# Interface mutations in an antibody Fv against ThiS

The starting design is an antibody Fv that sits across strands, loops and one helix residue of the sulfur carrier protein ThiS from Bacillaceae. All structures and binding effects described here are computed predictions, not experimental observations.

Target sequence: MQVKINGEQTEVPDSIQYVSDLTKHLGIDQKTIVVEKNAEILERENHGESVVSAGDSYEIVTFVGGG

Starting Fv, numbered sequentially along each chain: VH: EVQLVESGGGLVQPGGSLRLSCAASGFTFTIFGMNWVRQAPGKGLEWVGEIEVRPFGYTTHYAESVKGRFTISRDDSKNSLYLQMNSLKTEDTAVYYCAREFQIGPGGGGDPVRDNPWGQGTTVTVSS VL: DIVMTQTPLSLSVTPGQPASISCKSSQSLLDSYGDSLLNWVLQKPGQSPQRLIYEASNRFSGVPDRFSGSGSGTDFTLKISRVEAEDVGVYYCMQTLDLWTFGQGTKLEIK

Backbone model:
């Protein structure tokens, strides 16, 4: 399925169901990320239940000096 | 697998310009900060600069030795990192590496030790 | 700028013997989570740098367990419990708390 990540269309496996599956697939499921899903901040404790759908838009920040 | 391939190195006279490129594959480029590192012949590693991701406005930072002369940019649609080098000096002679940010978690298959987050380097020689 | 200082700059070790490399930073490398953002990198002769240790003490996958990192804040140590011929190269500590800064490097040789 296609989702947008930081402004670019990105192909991800159709087996991804939740945002926590997405962050694990991306290799960033560690302690210091901020996820915004469809213009709404998604708290880390909600990653395991938030559904990933084709056409979703994500803004993802890994911890780089500022985060 | 993670791959970073630098290109654009060569021989240039002092005061000249070069543009280096780094082609990235095997990871989601848009979520990682990117860095340039150089190594002069027989010397240690020296950080050159970084560029952050789009949510941080693509902000750049530079080592004092290159400020005002070097410009880092990225094109997320091409998975590419660039280093524009102007007003080159003989002390800029080095192998230039692009490097992905180290700090990603150990949890995914996208960051095993098998994946080298450093490129193979491209050689820049600044000489009369 | 955070200055990184390595000692020794050169180390000659009999195969099978331990080796220890010190790295000191001019200021604390602790982030807001209490992790020290200190990495160790090895550059073997004629090769690109390769990753060894992140966050002071964590080995990257595939790094032999004879490599261990320790320390926190400003003082860090890389230890090799039994040096092997393949361990020859230059070892760099580097910080990632505020931009990147490298130590001078420690050249490890077999004698």
């Amino acid at each position: 399925m296609q989702v947008k990540i930081n402004g670019e269309q990105t192909e991800v496996p159709d087996s991804i169901q939740y945002v926590s599956d997405l962050t694990k697939h991306l290799g960033i499921d560690q302690k210091t990320i901020v996820v915004e899903k469809n213009a709404e901040i998604l708290e880390r404790e909600n990653h395991g239940e938030s559904v990933v759908s084709a056409g979703d838009s994500y803004e993802i920040v890994t911890f780089v000096g500022g985060g | 697998e993670v791959q970073l391939v630098e290109s654009g190195g060569g021989l240039v006279q002092p005061g000249g310009s070069l543009r280096l490129s780094c082609a990235a594959s095997g990871f989601t480029f848009t979520i990682f900060g990117m860095n340039w590192v150089r190594q002069a012949p027989g010397k240690g590693l020296e950080w050159v600069g970084e560029i952050e991701v789009r949510p941080f406005g693509y902000t750049t930072h530079y080592a004092e030795s290159v400020k005002g002369r070097f410009t880092i940019s990225r094109d997320d649609s091409k998975n590419s990192l660039y280093l524009q080098m102007n007003s080159l000096k003989t002390e800029d002679t080095a192998v230039y590496y692009c490097a992905r940010e180290f700090q990603i978690g150990p949890g995914g298959g996208g960051d095993p030790v098998r994946d080298n987050p450093w490129g193979q380097g491209t050689t820049v020689t600044v000489s009369s | 700028d955070i200055v990184m200082t390595q000692t020794p700059l050169s180390l000659s070790v009999t195969p099978g013997q331990p080796a220890s490399i010190s790295c000191k930073s001019s200021q604390s490398l602790l982030d807001s989570y209490g992790d020290s953002l200190l990495n160790w990198v090895l550059q073997k002769p004629g090769q690109s740098p390769q990753r060894l240790i992140y966050e002071a003490s964590n080995r990257f996958s595939g790094v032999p367990d004879r490599f261990s990192g320790s320390g926190s804040g400003t003082d860090f140590t890389l230890k090799i419990s039994r040096v092997e011929a393949e361990d020859v190269g230059v070892y760099y500590c580097m910080q990632t708390l505020d931009l990147w800064t490298f130590g001078q490097g420690t050249k490890l040789e077999i004698k």

In CDR-H1, VH T28 and I31 cover target L26, I31 also reaches target I28, and VH T30 hydrogen-bonds to target I5 and N6. In CDR-H2, VH R54 pairs with target E59, while VH P55 and F56 rest against target V61. CDR-H3 meets target Q30 and V64, and VL D31, D35 and E55 form salt bridges with target K31. Each variant is compared with the baseline, the best design up to that point.

## VL Y33->L and VL E55->D

VL Y33 lies against target T32, and VL E55 pairs with target K31. With these mutations, the predicted association with the target seems to hold, and the baseline stays. VL L33 only grazes target Q30 and T32, and the shorter VL D55 has no lasting contact. The other VL carboxylates may be enough to accommodate the lysine.

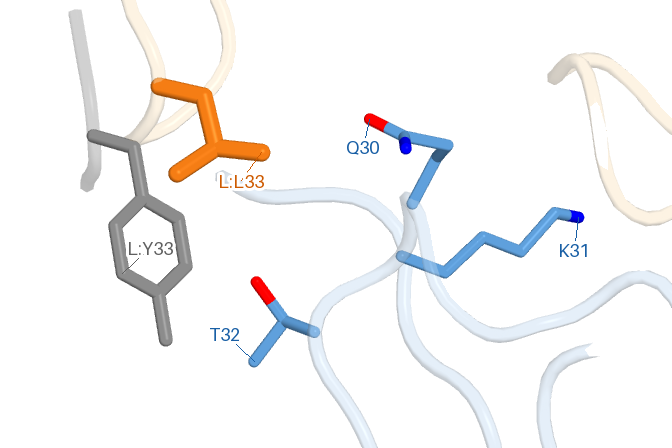
VL Y33->L near target Q30, K31 and T32, with the old side chain gray, the new one orange and target residues blue. These views use one predicted model apiece and draw its polar contacts as dashes; only those that persist from model to model count as bonds in the text.

## VH T30->Y

VH T30 hydrogen-bonds to the backbone of target I5, bonds through its own backbone to target N6, and touches target E8. Binding-wise, the variant is predicted to be severely impaired. No reliable bound arrangement emerges. An aromatic ring probably cannot fit where the small threonine approaches the target backbone.

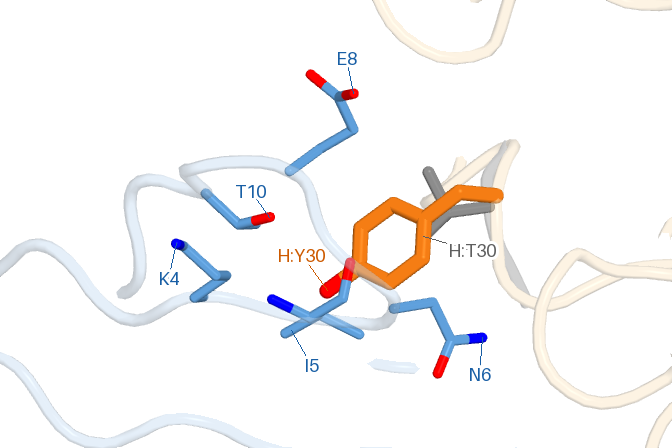
VH T30->Y laid onto the baseline pose, near target I5, N6 and E8.

## VH T30->L and VH E101->K

These mutations replace the threonine bonded to target I5 and N6 and a CDR-H3 glutamate that contacts target V64. The computed verdict is greatly reduced binding. The new contacts are uncertain. Leucine has no hydroxyl and lysine reverses a charge, so either could be responsible.

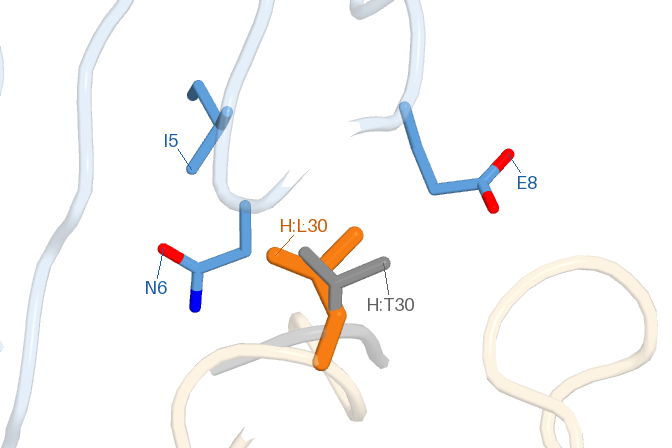
VH T30->L beside target I5, N6 and E8.

## VH E50->D and VL D35->L

VH E50 has no persistent target contact, whereas VL D35 forms a salt bridge with target K31. With this pair, the modelled association seems to deteriorate. The Fv cannot be placed with confidence. Removing a charge beside the lysine is a plausible cause, although shortening VH E50 could act indirectly.

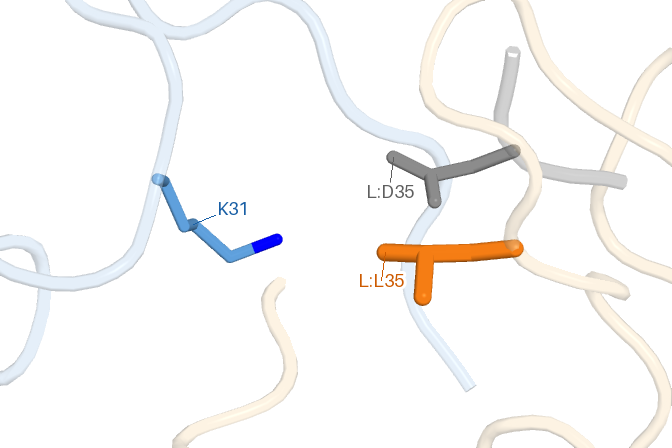
VL D35->L beside target K31.

## VH P106->L and VL E55->Y

VH P106 in CDR-H3 leans on target Q30, and VL E55 pairs with target K31. In predicted binding, this variant is impaired. Its geometry is unresolved. Since losing the VL E55 salt bridge is tolerated in the aspartate variant, the bulk of tyrosine or the loss of proline's rigidity seems a likelier explanation.

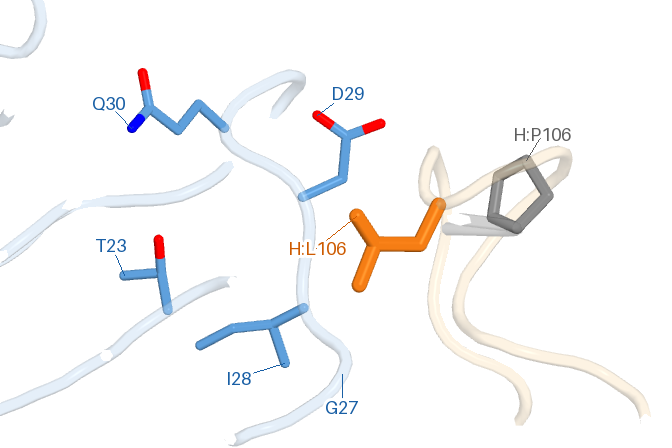
VH P106->L near target I28, D29 and Q30.

## VH P55->T and VH G105->L

VH P55 sits against target N6 and V61, while VH G105 only brushes target Q30. The verdict is a large drop in predicted binding. The complex has no dependable pose. Proline restricts the backbone and glycine permits unusual turns, so either replacement may reshape its loop.

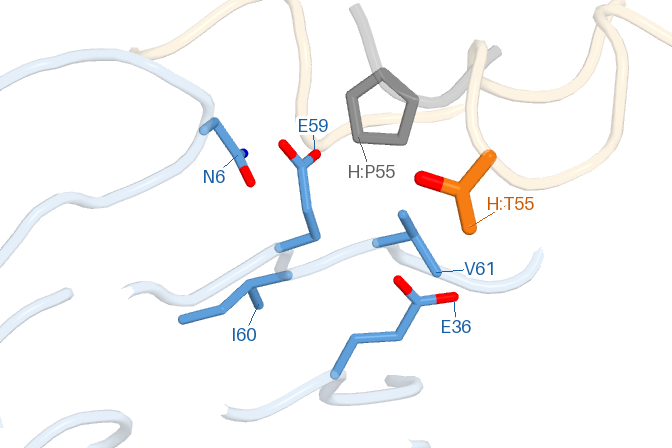
VH P55->T near target N6, E59 and V61.

## VH R54->N

VH R54 in CDR-H2 forms a salt bridge with target E59. With this mutation alone, the computed association seems to deteriorate sharply. No well-defined complex results. Asparagine is neutral and much shorter than arginine, which suggests that reaching the glutamate with a positive charge matters.

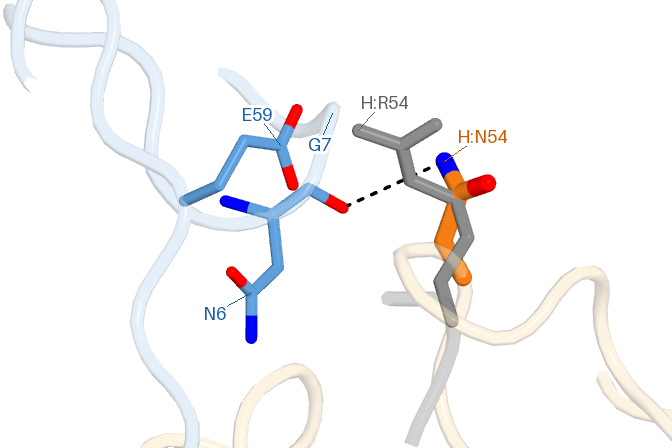
VH R54->N near target N6, G7 and E59.

## VH T30->S and VH I31->Y

VH T30 bonds to target I5 and N6, and VH I31 covers the hydrophobic target residues L26 and I28. Binding-wise, the variant is predicted to be about unchanged, and it is not carried forward.

The Fv, however, adopts a different pose. VH S30 skims target I41, while VH Y31 contacts target V34, E36, I41, E59 and V61 and hydrogen-bonds to E36. These contacts may compensate for the original ones, so the result does not show that serine can replace threonine in the baseline pose.

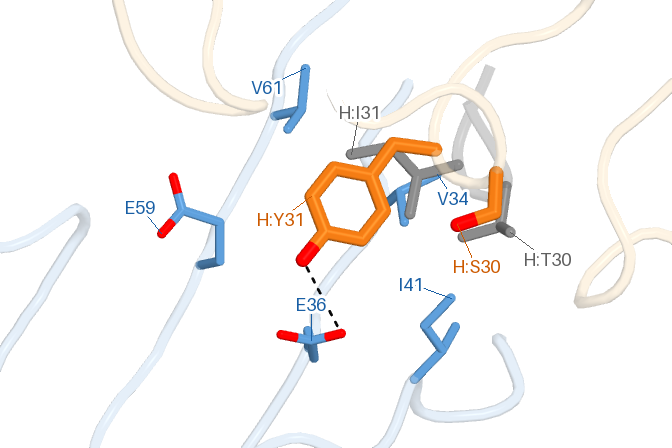
VH I31->Y and T30->S, with the old binder laid onto the new pose, near target V34, E36, I41, E59 and V61.

## VH T30->H and VH F56->E

VH T30 engages target I5, N6 and E8, and the VH F56 ring rests on target V61. The predicted verdict is much weaker binding. Neither new side chain can be located reliably. Histidine may crowd the threonine site, but its effect cannot be separated here from that of the glutamate.

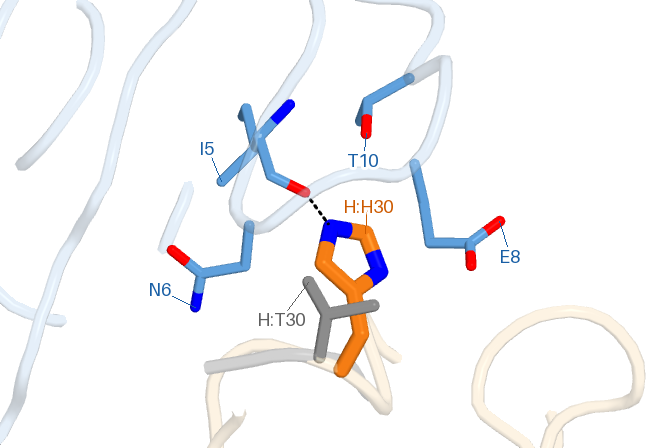
VH T30->H near target I5, N6, E8 and T10.

## VH T28->A and VH P55->R

VH T28 touches target L26 in the helix, and VH P55 touches target N6 and V61. With both replaced, the modelled association seems to weaken. The binding mode is uncertain. Alanine offers the leucine less surface, and a long, flexible arginine may substitute poorly for the compact proline.

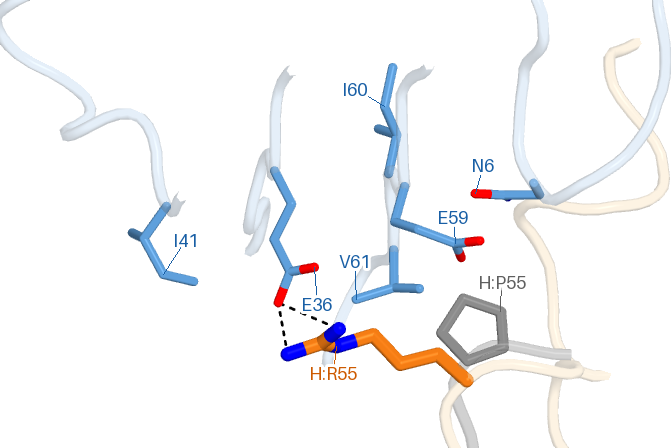
VH P55->R near target N6, E36, E59 and V61.

## VH T30->I and VH V53->I

VH T30 hydrogen-bonds to target I5 and N6, and VH V53 makes marginal contact with the same asparagine. In computed binding, the variant is strongly impaired. It settles into no convincing pose. Isoleucine keeps threonine's branching but lacks its hydroxyl, consistent with a need for a small polar residue at VH 30, although added bulk at VH 53 may contribute.

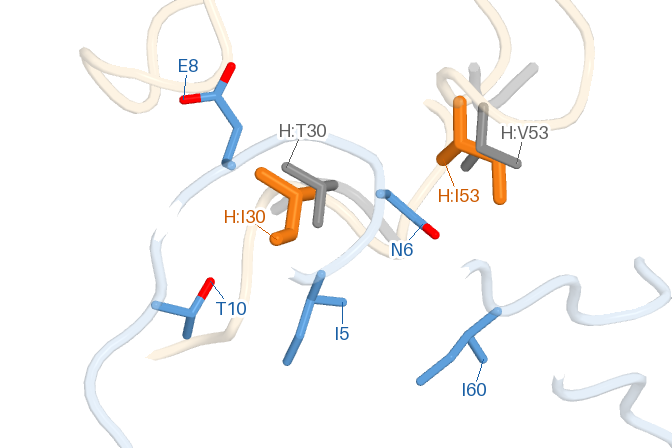
VH T30->I and V53->I near target I5, N6, E8 and I60.

## VH F56->E and VL L97->Y

VH F56 rests on target V61, and VL L97 in CDR-L3 scarcely reaches target G65. The verdict on this pair is greatly improved predicted binding, and it becomes the baseline.

VH E56 still contacts target V61. VL Y97 lies against target G66 and forms a backbone-to-backbone hydrogen bond with it, while VH P106 loses its contact with target Q30. The glycine-rich tail exposes its backbone and may suit a flat aromatic neighbor, though neither mutation is tested alone. The presence of VH E56 here also points toward VH T30->H as the earlier liability.

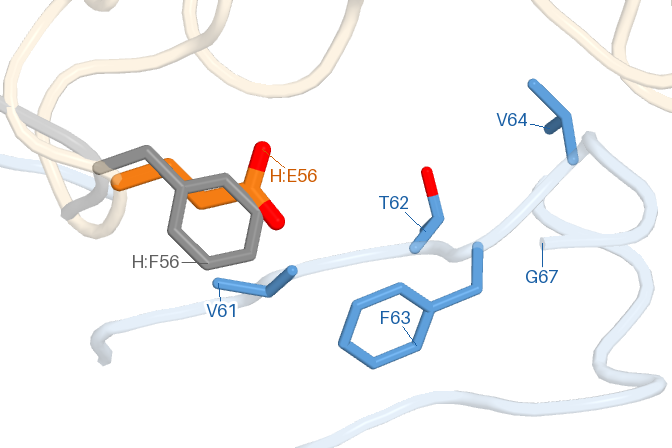
VH F56->E near target V61, T62, F63 and V64.

## VH E56->L and VH I104->T

VH E56 contacts target V61, and VH I104 lightly touches target D29 and K31. With these mutations, the predicted association seems to improve, and both enter the baseline.

VH L56 contacts target F63 as well as V61, and the backbone of VH T104 hydrogen-bonds to target Q30. Leucine plausibly matches the nonpolar patch better than glutamate does, while threonine may sit more easily beside the polar loop. Their separate contributions are unknown.

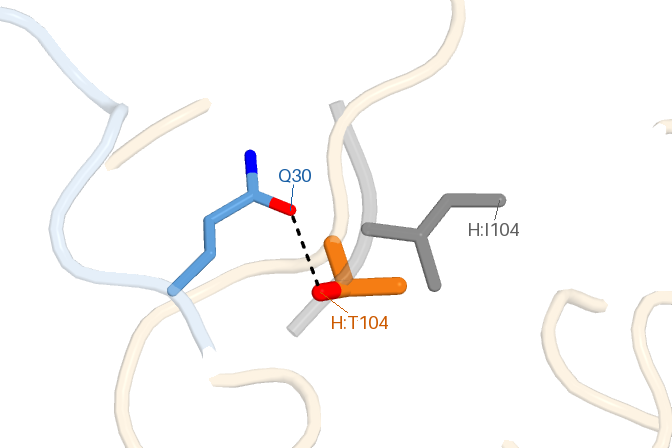
VH I104->T beside target Q30.

## VH P55->A

VH P55 still sits against target N6 and V61. Binding-wise, the alanine variant is expected to be severely impaired. VH A55 makes only glancing contact with target E59, I60 and V61, and a hydrogen bond between VH Q103 and target T62 disappears. This isolated change suggests that the proline ring supplies both contact surface and a loop shape that helps seat the Fv.

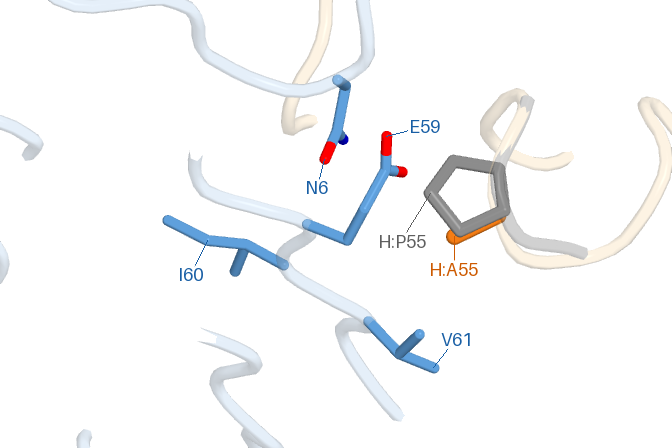
VH P55->A near target N6, E59, I60 and V61.

## VH I31->V

VH I31 covers target L26 and I28. The computed verdict on removing one of its carbons is improved binding, and valine joins the baseline. VH V31 keeps both partners, and VH Q103 gains contact with target I28. The smaller hydrophobic side chain may let CDR-H3 settle closer.

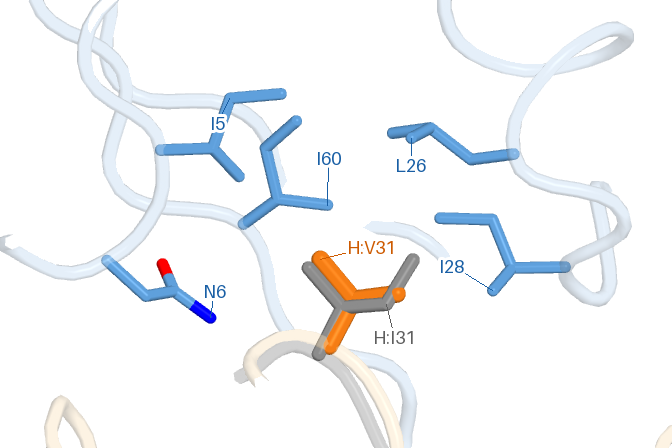
VH I31->V near target I5, L26, I28 and I60.

## VL Y33->F and VL T96->I

In this baseline, VL Y33 lies along target K31, and VL T96 is at the fringe of target V64 and G65. With the two mutations, the modelled association seems to hold, and neither is retained. VL F33 contacts target K31 and T32, while VL I96 remains peripheral. Neither hydroxyl appears important to the interface.

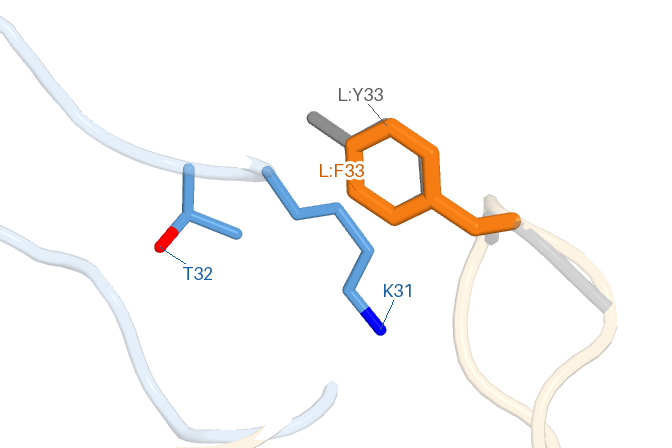
VL Y33->F beside target K31 and T32.

## VH V31->T and VH R54->N

VH V31 contacts target L26 and I28, and VH R54 pairs with target E59. In predicted binding, the variant is heavily impaired. No trustworthy pose is obtained. VH R54->N is very damaging alone in the starting design and could account for the loss, while a hydroxyl at the hydrophobic patch may add to it.

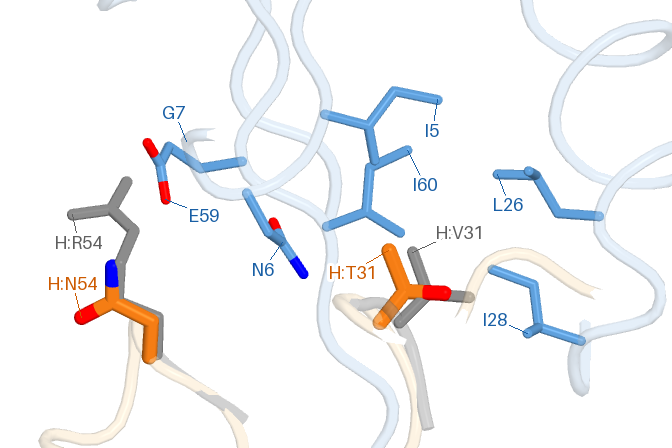
VH V31->T and R54->N laid onto the baseline pose, near target L26, I28 and E59.

## Final design

The best design overall carries VH I31->V, VH F56->L (by way of glutamate), VH I104->T and VL L97->Y. Its predicted binding is far better than that of the start, and its interface is modelled with confidence.

Final sequence: VH: EVQLVESGGGLVQPGGSLRLSCAASGFTFTVFGMNWVRQAPGKGLEWVGEIEVRPLGYTTHYAESVKGRFTISRDDSKNSLYLQMNSLKTEDTAVYYCAREFQTGPGGGGDPVRDNPWGQGTTVTVSS VL: DIVMTQTPLSLSVTPGQPASISCKSSQSLLDSYGDSLLNWVLQKPGQSPQRLIYEASNRFSGVPDRFSGSGSGTDFTLKISRVEAEDVGVYYCMQTYDLWTFGQGTKLEIK

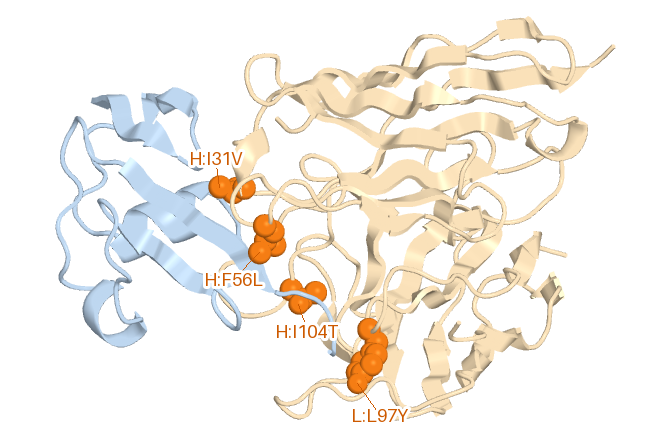
The final complex, with the target pale blue, the binder pale orange and side chains that differ from the start as orange spheres.

## What ThiS wants from a binder

The predictions favor keeping VH T30, R54 and P55, where single mutations cause large losses. These supply a small hydrogen-bonding side chain against the backbone of target I5, a long cation for target E59, and a rigid ring against target N6 and V61.

Around them, the models prefer modestly sized aliphatic residues: valine at VH 31 for target L26 and I28, and leucine at VH 56 for target V61 and F63. They also favor threonine at VH 104 near the polar loop around target Q30, and tyrosine at VL 97 against target G66. Of these preferences, only the valine is isolated by a single mutation.

In the favored design, VL D31, D35 and E55 give target K31 an acidic surrounding, although the VL E55 salt bridge appears dispensable and VL 33 tolerates leucine or phenylalanine in the pairs tested. The predictions argue against larger residues at VH 30, losing the arginine at VH 54 and replacing the proline at VH 55. Paired mutations also suggest caution about removing the charge at VL 35 or introducing bulk at VL 55 and VH 105 or 106.